Q: The target is a TA system toxin CbtA family protein from Serratia fonticola.

Target sequence: METSRITHYQRLASVLLLQHYGLSLNDTDLADETVVAGLLANGTTVQEAINPLVEKFHCKRIGASADRPSPYLTEQDVLLAAAVLDSQEQ

Starting nanobody, numbered sequentially: QVQLVESGGGLVQPRGSLRLSCAASGFTISYAVMSWYRQAPGKEREMVSTIYVLTGSTNYSDSVKGRFTISRDNAKNTVYLHMNSLKPEDTAVYYCNARIYSGNPWGQGTQVTVSS

Modelled complex:
Amino acid sequence: METSRITHYQRLASVLLLQHYGLSLNDTDLADETVVAGLLANGTTVQEAINPLVEKFHCKRIGASADRPSPYLTEQDVLLAAAVLDSQEQ
Amino acid sequence: QVQLVESGGGLVQPRGSLRLSCAASGFTISYAVMSWYRQAPGKEREMVSTIYVLTGSTNYSDSVKGRFTISRDNAKNTVYLHMNSLKPEDTAVYYCNARIYSGNPWGQGTQVTVSS
Repeated sequence: METSRITHYQRLASVLLLQHYGLSLNDTDLADETVVAGLLANGTTVQEAINPLVEKFHCKRIGASADRPSPYLTEQDVLLAAAVLDSQEQ
Repeated sequence: QVQLVESGGGLVQPRGSLRLSCAASGFTISYAVMSWYRQAPGKEREMVSTIYVLTGSTNYSDSVKGRFTISRDNAKNTVYLHMNSLKPEDTAVYYCNARIYSGNPWGQGTQVTVSS
């Protein structure tokens, strides 16, 4: 796996963790490039990597309400973060 | 290069209002967590307000709830602190801070002085 794919994965994960849970990348195993390389090799998305952590550690979603009770990342959450991150870095 | 520049500070009378601005360059605020801190003479820097810009969630210290409002304008890459019902206790240097995947930059600060 190429280093640029690992870096992109980590940036996207960092944005999602920070915005939805107030966590940094370094609070998780996703800061480890070897871990991310394995996830990329297996085709595991950032959503699929983060949601099990949310479940295991009972993470609370920032801004959660009765209208949006789920603590988990949705596909829309990931697409928004990715679009903003990619377009603004260009 | 990443930079934050605060503006809008000044001298204001008690119960007055003021709007601070924090202009960001070198990154988009759209994926950042943006915060205002303040530091009064002889005191430690304290958090005032935070906005999770991507999601729109906000948080406020107890001392400013109901009086201050944090907001942003993504098109101008700028965060604001709207301060109402100002008190002499609000006198401080106000700092803008960002948390992004690549760092945690600070602005240089803007002085707010509420006359007694």

A: Every structure and binding outcome here comes from computation, not from experiment.

Q: What does Y52→P in the binder's CDR2 do?

A: Predicted binding is much weaker. Binder Y52 rests against target Q19 and I62, and with proline there is no reliable model of the complex. Proline removes the broad ring and constrains the backbone, and either could matter. The starting sequence remains the working design.

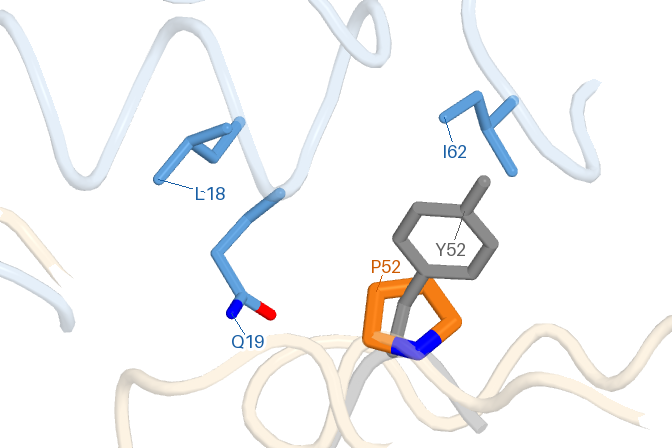
Binder Y52→P near target L18, Q19 and I62, with the old side chain gray, the new one orange and target residues blue. Here and below, any dashes link polar atoms that lie close in one sampled model; the discussion ignores those that don't recur across predictions.

Q: What about S30→N together with Y31→T, in CDR1?

A: This design is predicted to bind more tightly. Binder S30 grazes target V84, and asparagine also brushes Q88. Threonine at 31 gives up tyrosine's contact with target L85, but keeps V15, V84 and a backbone hydrogen bond to Q19. Elsewhere, binder T55 gains a backbone hydrogen bond to Q19, and binder Y101 shifts from L85 toward Q10 and S14.

A smaller residue may let the loop settle better against the target's helices, though this pair alone cannot assign the credit. Both replacements enter the working design.

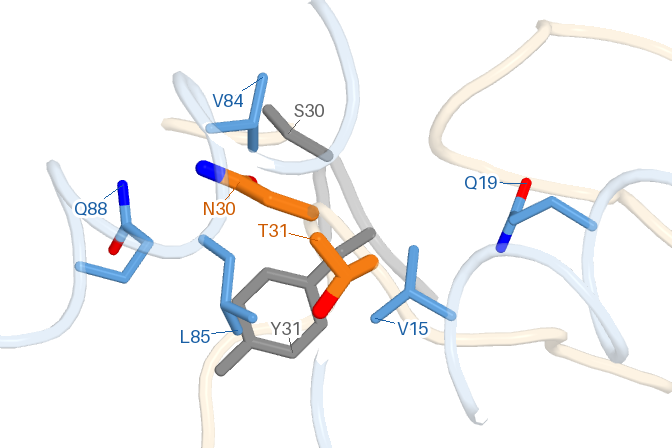
Binder S30→N and Y31→T beside target V15, Q19, V84, L85 and Q88.

Q: How does Y101→H in CDR3 fare?

A: The modelled interaction gets much weaker. Binder Y101 lies against target Q10, R11, S14 and L25, whereas the histidine design cannot be placed with confidence. A smaller, more polar ring may cover this surface poorly. Tyrosine stays.

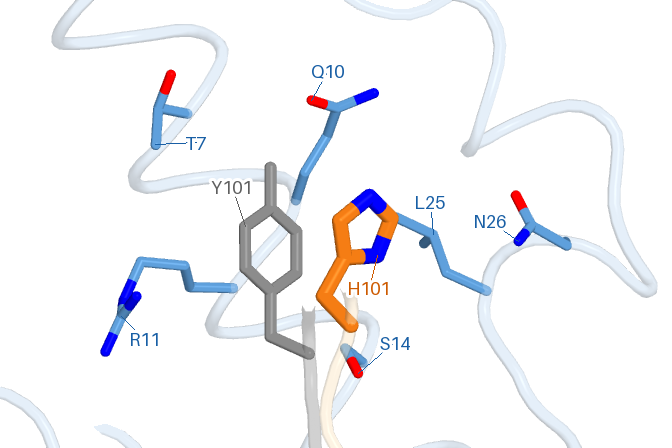
Binder Y101→H, overlaid on the working design's pose, near target Q10, R11, S14 and L25.

Q: And I100→W, one position earlier?

A: It is predicted to improve binding. Isoleucine and tryptophan both only skim target L18, so direct contact does not explain the gain. The neighbouring binder Y101 does move, leaving target Q10, S14 and L25 and regaining L85 while keeping R11. The bulky tryptophan may therefore act by shaping CDR3. W100 joins N30 and T31 in the working design.

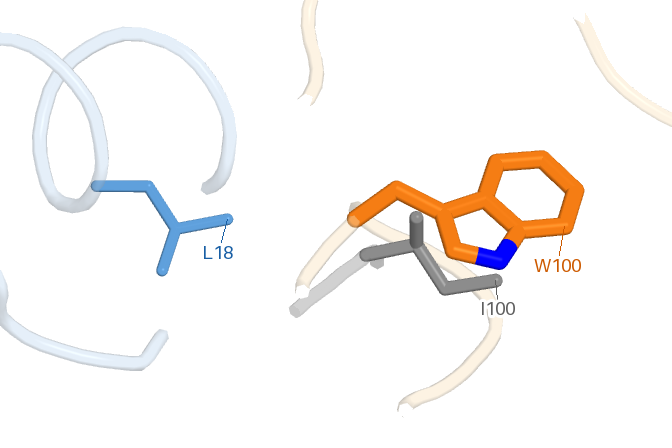
Binder I100→W beside target L18.

Q: What happens with R99→M and Y101→Q, on either side of that tryptophan?

A: The design is predicted to bind far worse. Binder R99 leans on target L18 and hydrogen-bonds to the backbone of G22, while Y101 meets R11 and L85. With both replaced, no dependable binding arrangement emerges. Methionine cannot donate arginine's hydrogen bond and glutamine has no aromatic face, but their separate costs are unknown. Neither is kept.

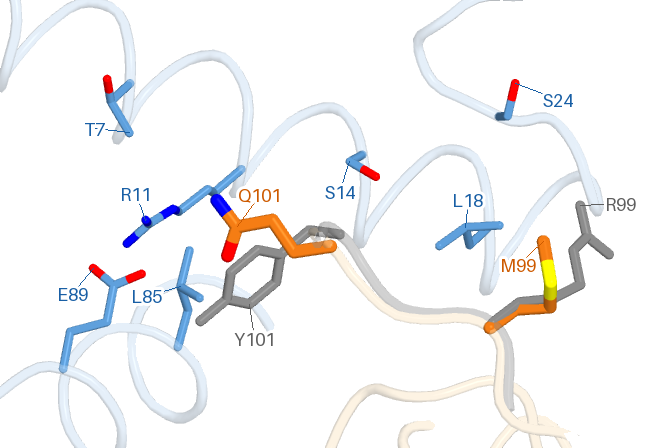
Binder R99→M and Y101→Q, overlaid on the working design's pose, near target R11, S14, L18 and L85.

Q: Suppose T55→D in CDR2 is paired with Y101→F?

A: Predicted binding weakens sharply. Binder T55 makes a backbone hydrogen bond to target Q19, while aspartate loses it and only brushes Q19 and H20. Phenylalanine keeps tyrosine's contacts with target R11 and L85. The visible loss is thus at 55, where a negative charge may fit poorly, but the missing tyrosine hydroxyl could also contribute. The working design is unchanged.

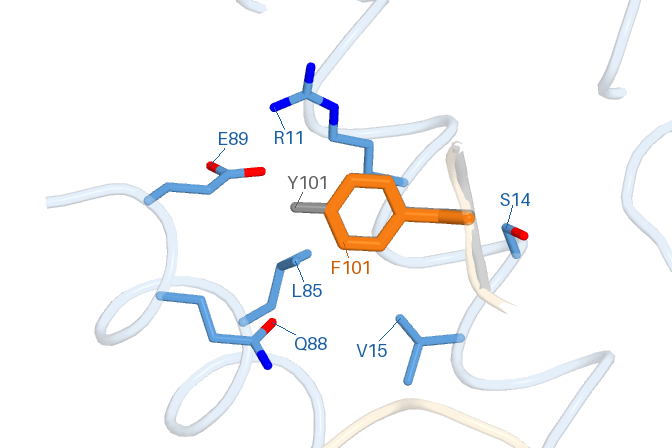
Binder Y101→F, one of the two replacements, near target R11, S14, V15 and L85.

Q: What does Y52→K do?

A: This design is predicted to bind much more weakly. The binder's tyrosine spans target Q19 and I62, and with lysine the position of the nanobody becomes uncertain. A flexible, charged chain is probably a poor substitute for a flat ring beside hydrophobic I62. Y52 is retained.

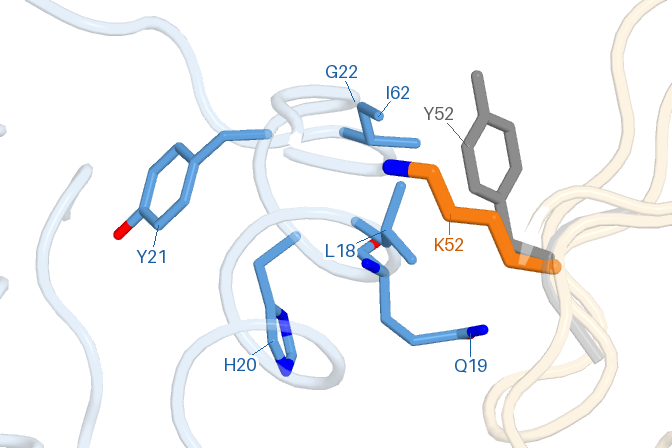
Binder Y52→K, overlaid on the working design's pose, near target L18, Q19, H20 and I62.

Q: What if T31→Y restores the starting residue there?

A: The modelled interaction gets weaker. Binder T31 touches target V15 and V84, and hydrogen-bonds to Q19 through its backbone and also to Q88. Tyrosine contacts V15, V84 and Q88 but makes neither bond. Binder T55 gains some packing against Q19, yet the bonds from binder T28 to Q88 and from R99 to G22 disappear.

This single replacement shows that threonine is preferred to tyrosine in this background, plausibly because its small size leaves the surrounding bonds intact. T31 stays.

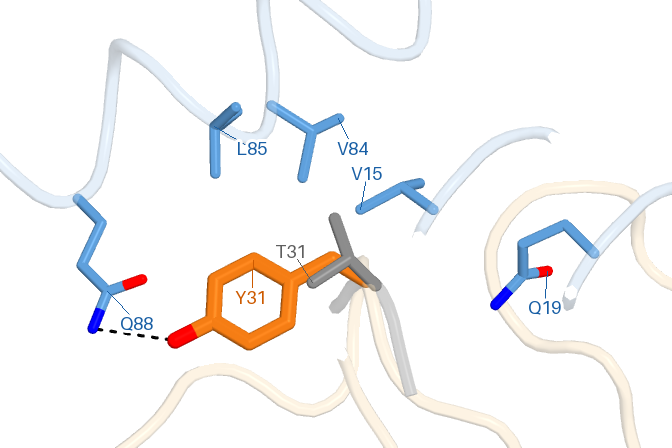
Binder T31→Y among target V15, Q19, V84, L85 and Q88.

Q: How about Y52→F?

A: It is predicted to impair binding. Phenylalanine touches target Q19 and I62 just as the binder's tyrosine does, so the contacts do not account for the loss. The only chemical difference is the hydroxyl, which seems to help, although no hydrogen bond is identified for it. The working design keeps tyrosine.

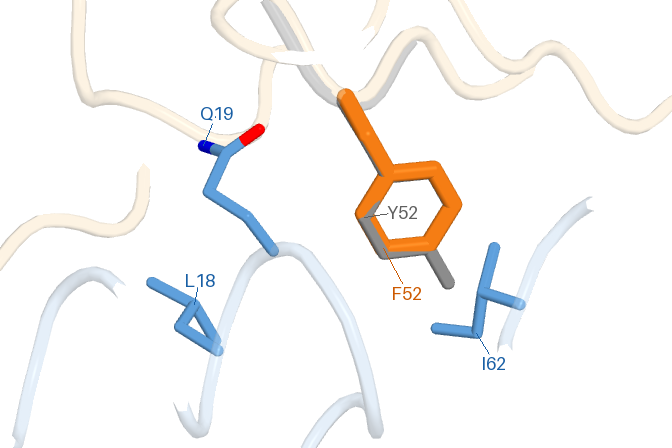
Binder Y52→F beside target L18, Q19 and I62.

Q: What comes of combining T31→K with W100→V?

A: Predicted binding is far weaker. Binder T31 sits against target V15 and V84 and bonds to Q19 and Q88, while W100 lightly touches L18. The new design gives no trustworthy complex. Lysine may be too long and charged for the space by the two valines, and valine at 100 may support CDR3 less well. The two effects cannot be separated, and both replacements are dropped.

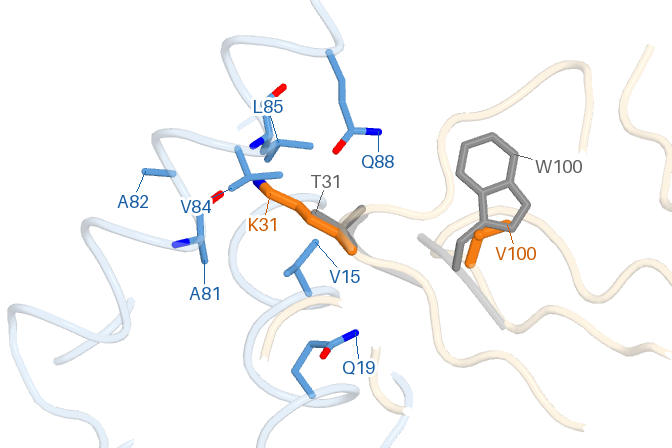
Binder T31→K and W100→V, overlaid on the working design's pose, with target V15, Q19, V84 and Q88.

Q: And T31→F with S57→W, which lies in CDR2?

A: Together they are predicted to impair binding severely. Phenylalanine keeps threonine's contacts with target V15 and V84 and its backbone bond to Q19, and reaches L85, but touches Q88 without a hydrogen bond. Tryptophan presses against target I62 and G63, which serine only grazes. Meanwhile, binder T28, T55 and R99 lose their hydrogen bonds to Q88, Q19 and G22, respectively.

The added bulk seems to buy packing at the expense of polar contacts. That echoes tyrosine at 31, though W57 may share the blame. Neither is carried forward.

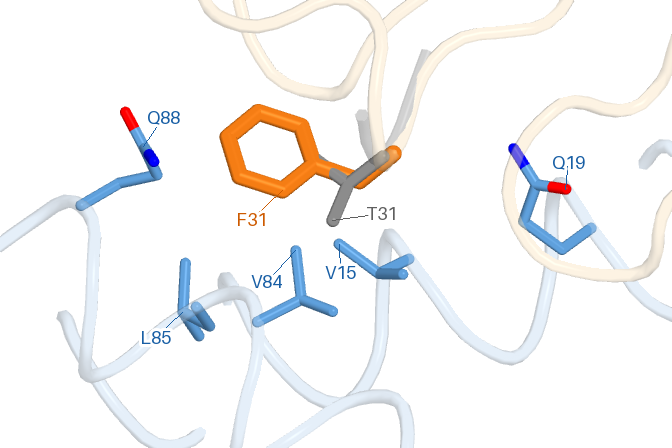
Binder T31→F, one of the two replacements, among target V15, Q19, V84, L85 and Q88.

Q: What is the effect of V53→P in CDR2?

A: The nanobody is predicted to bind much worse. Binder V53 has only a glancing contact with target Q19, yet proline leaves the complex without a confident arrangement. Position 53 lies between Y52 and L54, which both engage Q19, so proline may distort the backbone that presents them. Valine remains.

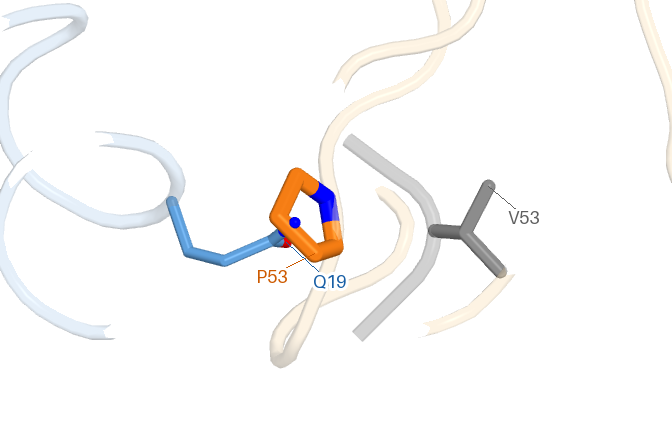
Binder V53→P, overlaid on the working design's pose, near target Q19.

Q: How does Y52→W compare?

A: Predicted binding is weaker. Tryptophan preserves tyrosine's contacts with target Q19 and I62, but binder T55 loses its backbone bond to Q19, and R99 its bond to G22. The larger ring may nudge the binder out of alignment. Both alternative aromatics cost less than proline or lysine, which suggests that a ring matters here and that tyrosine's fits most closely. Y52 stays.

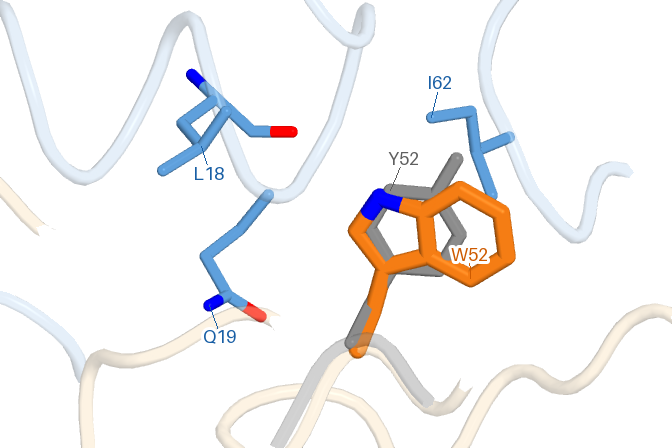
Binder Y52→W beside target L18, Q19 and I62.

Q: What about T55→S?

A: This design is predicted to bind more weakly. Serine keeps the binder's backbone hydrogen bond to target Q19, so no lost contact explains the result. Threonine's extra methyl group may help hold the CDR2 turn in shape. The working design retains it.

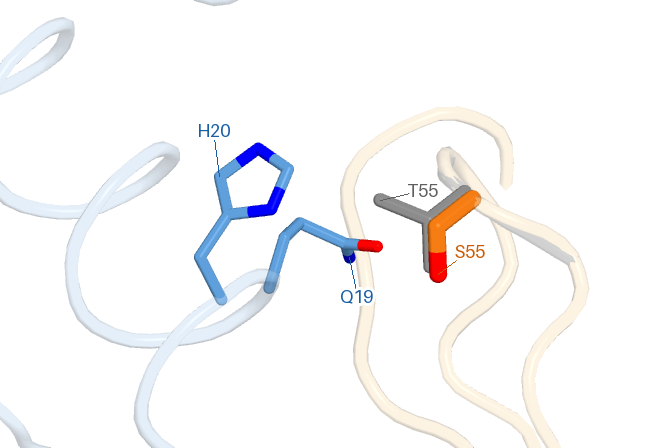
Binder T55→S near target Q19 and H20.

Q: What happens when Y52→F is paired with W100→L?

A: The modelled interaction becomes far weaker. Binder Y52 contacts target Q19 and I62, and W100 skims L18, but the new design has no reliable placement. Y52→F alone costs less and keeps its contacts, so losing tryptophan probably adds to the damage. That fits an indirect, structural role for W100. Neither replacement is adopted.

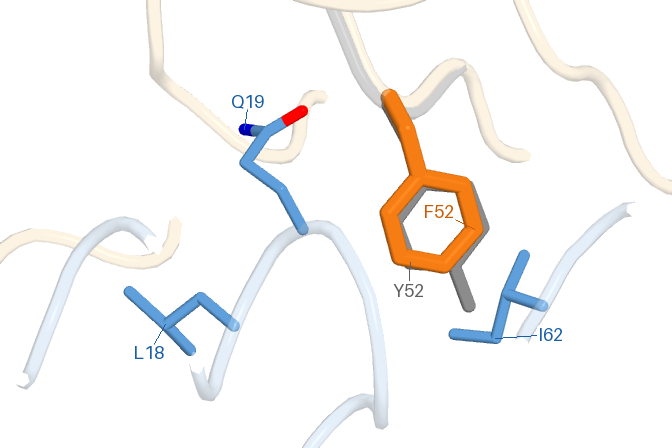
Binder Y52→F, one of the two replacements, overlaid on the working design's pose near target L18, Q19 and I62.

Q: And L54→F with T55→V?

A: Predicted binding is much worse. Like the binder's leucine, phenylalanine nestles against target Q19, L80, A81 and V84 and bonds to Q19 through its backbone. Valine keeps threonine's backbone bond and adds packing against Q19. The contacts therefore leave the drop unexplained. The ring might crowd this patch, or the turn might miss threonine's hydroxyl. Both are set aside.

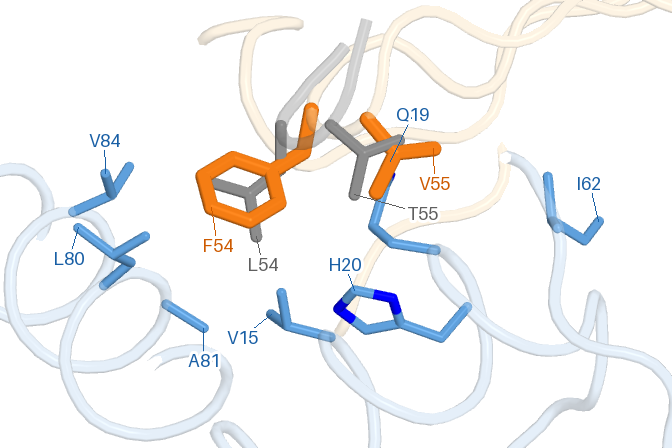
Binder L54→F and T55→V near target Q19, L80, A81 and V84.

Q: Which design is best overall?

A: It is the working design with S30→N, Y31→T and I100→W, which is predicted to bind much more tightly than the start and has a confidently modelled interface.

Final sequence: QVQLVESGGGLVQPRGSLRLSCAASGFTINTAVMSWYRQAPGKEREMVSTIYVLTGSTNYSDSVKGRFTISRDNAKNTVYLHMNSLKPEDTAVYYCNARWYSGNPWGQGTQVTVSS

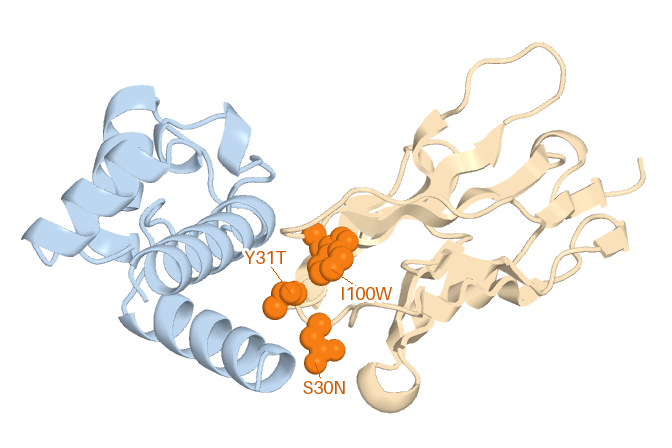
The whole final complex, with the target pale blue, the binder pale orange and side chains that differ from the start as orange spheres.

Q: What does this target want from a binder?

A: The predictions favor a binder organised around target Q19, which hydrogen-bonds to the backbone of binder T31, A32, L54 and T55. Around it, they favor a compact threonine at 31 against target V15 and V84, with both T31 and T28 bonding to Q88. In CDR2 they favor tyrosine at 52 across Q19 and I62, and threonine at 55. Leucine at 54 covers the hydrophobic L80, A81 and V84, though it is never varied alone.

Binder V33 and R99 cover target L18, with the arginine also bonding to the G22 backbone. Tyrosine at 101 spans target R11 and L85, and tryptophan is favored at 100 despite scant direct contact.

The predictions argue against proline at 52 or 53, lysine at 52, histidine at 101 and large rings at 31. Even conservative replacements at 52 and 55 weaken predicted binding, and extra packing does not pay off in the designs that lose hydrogen bonds to gain it.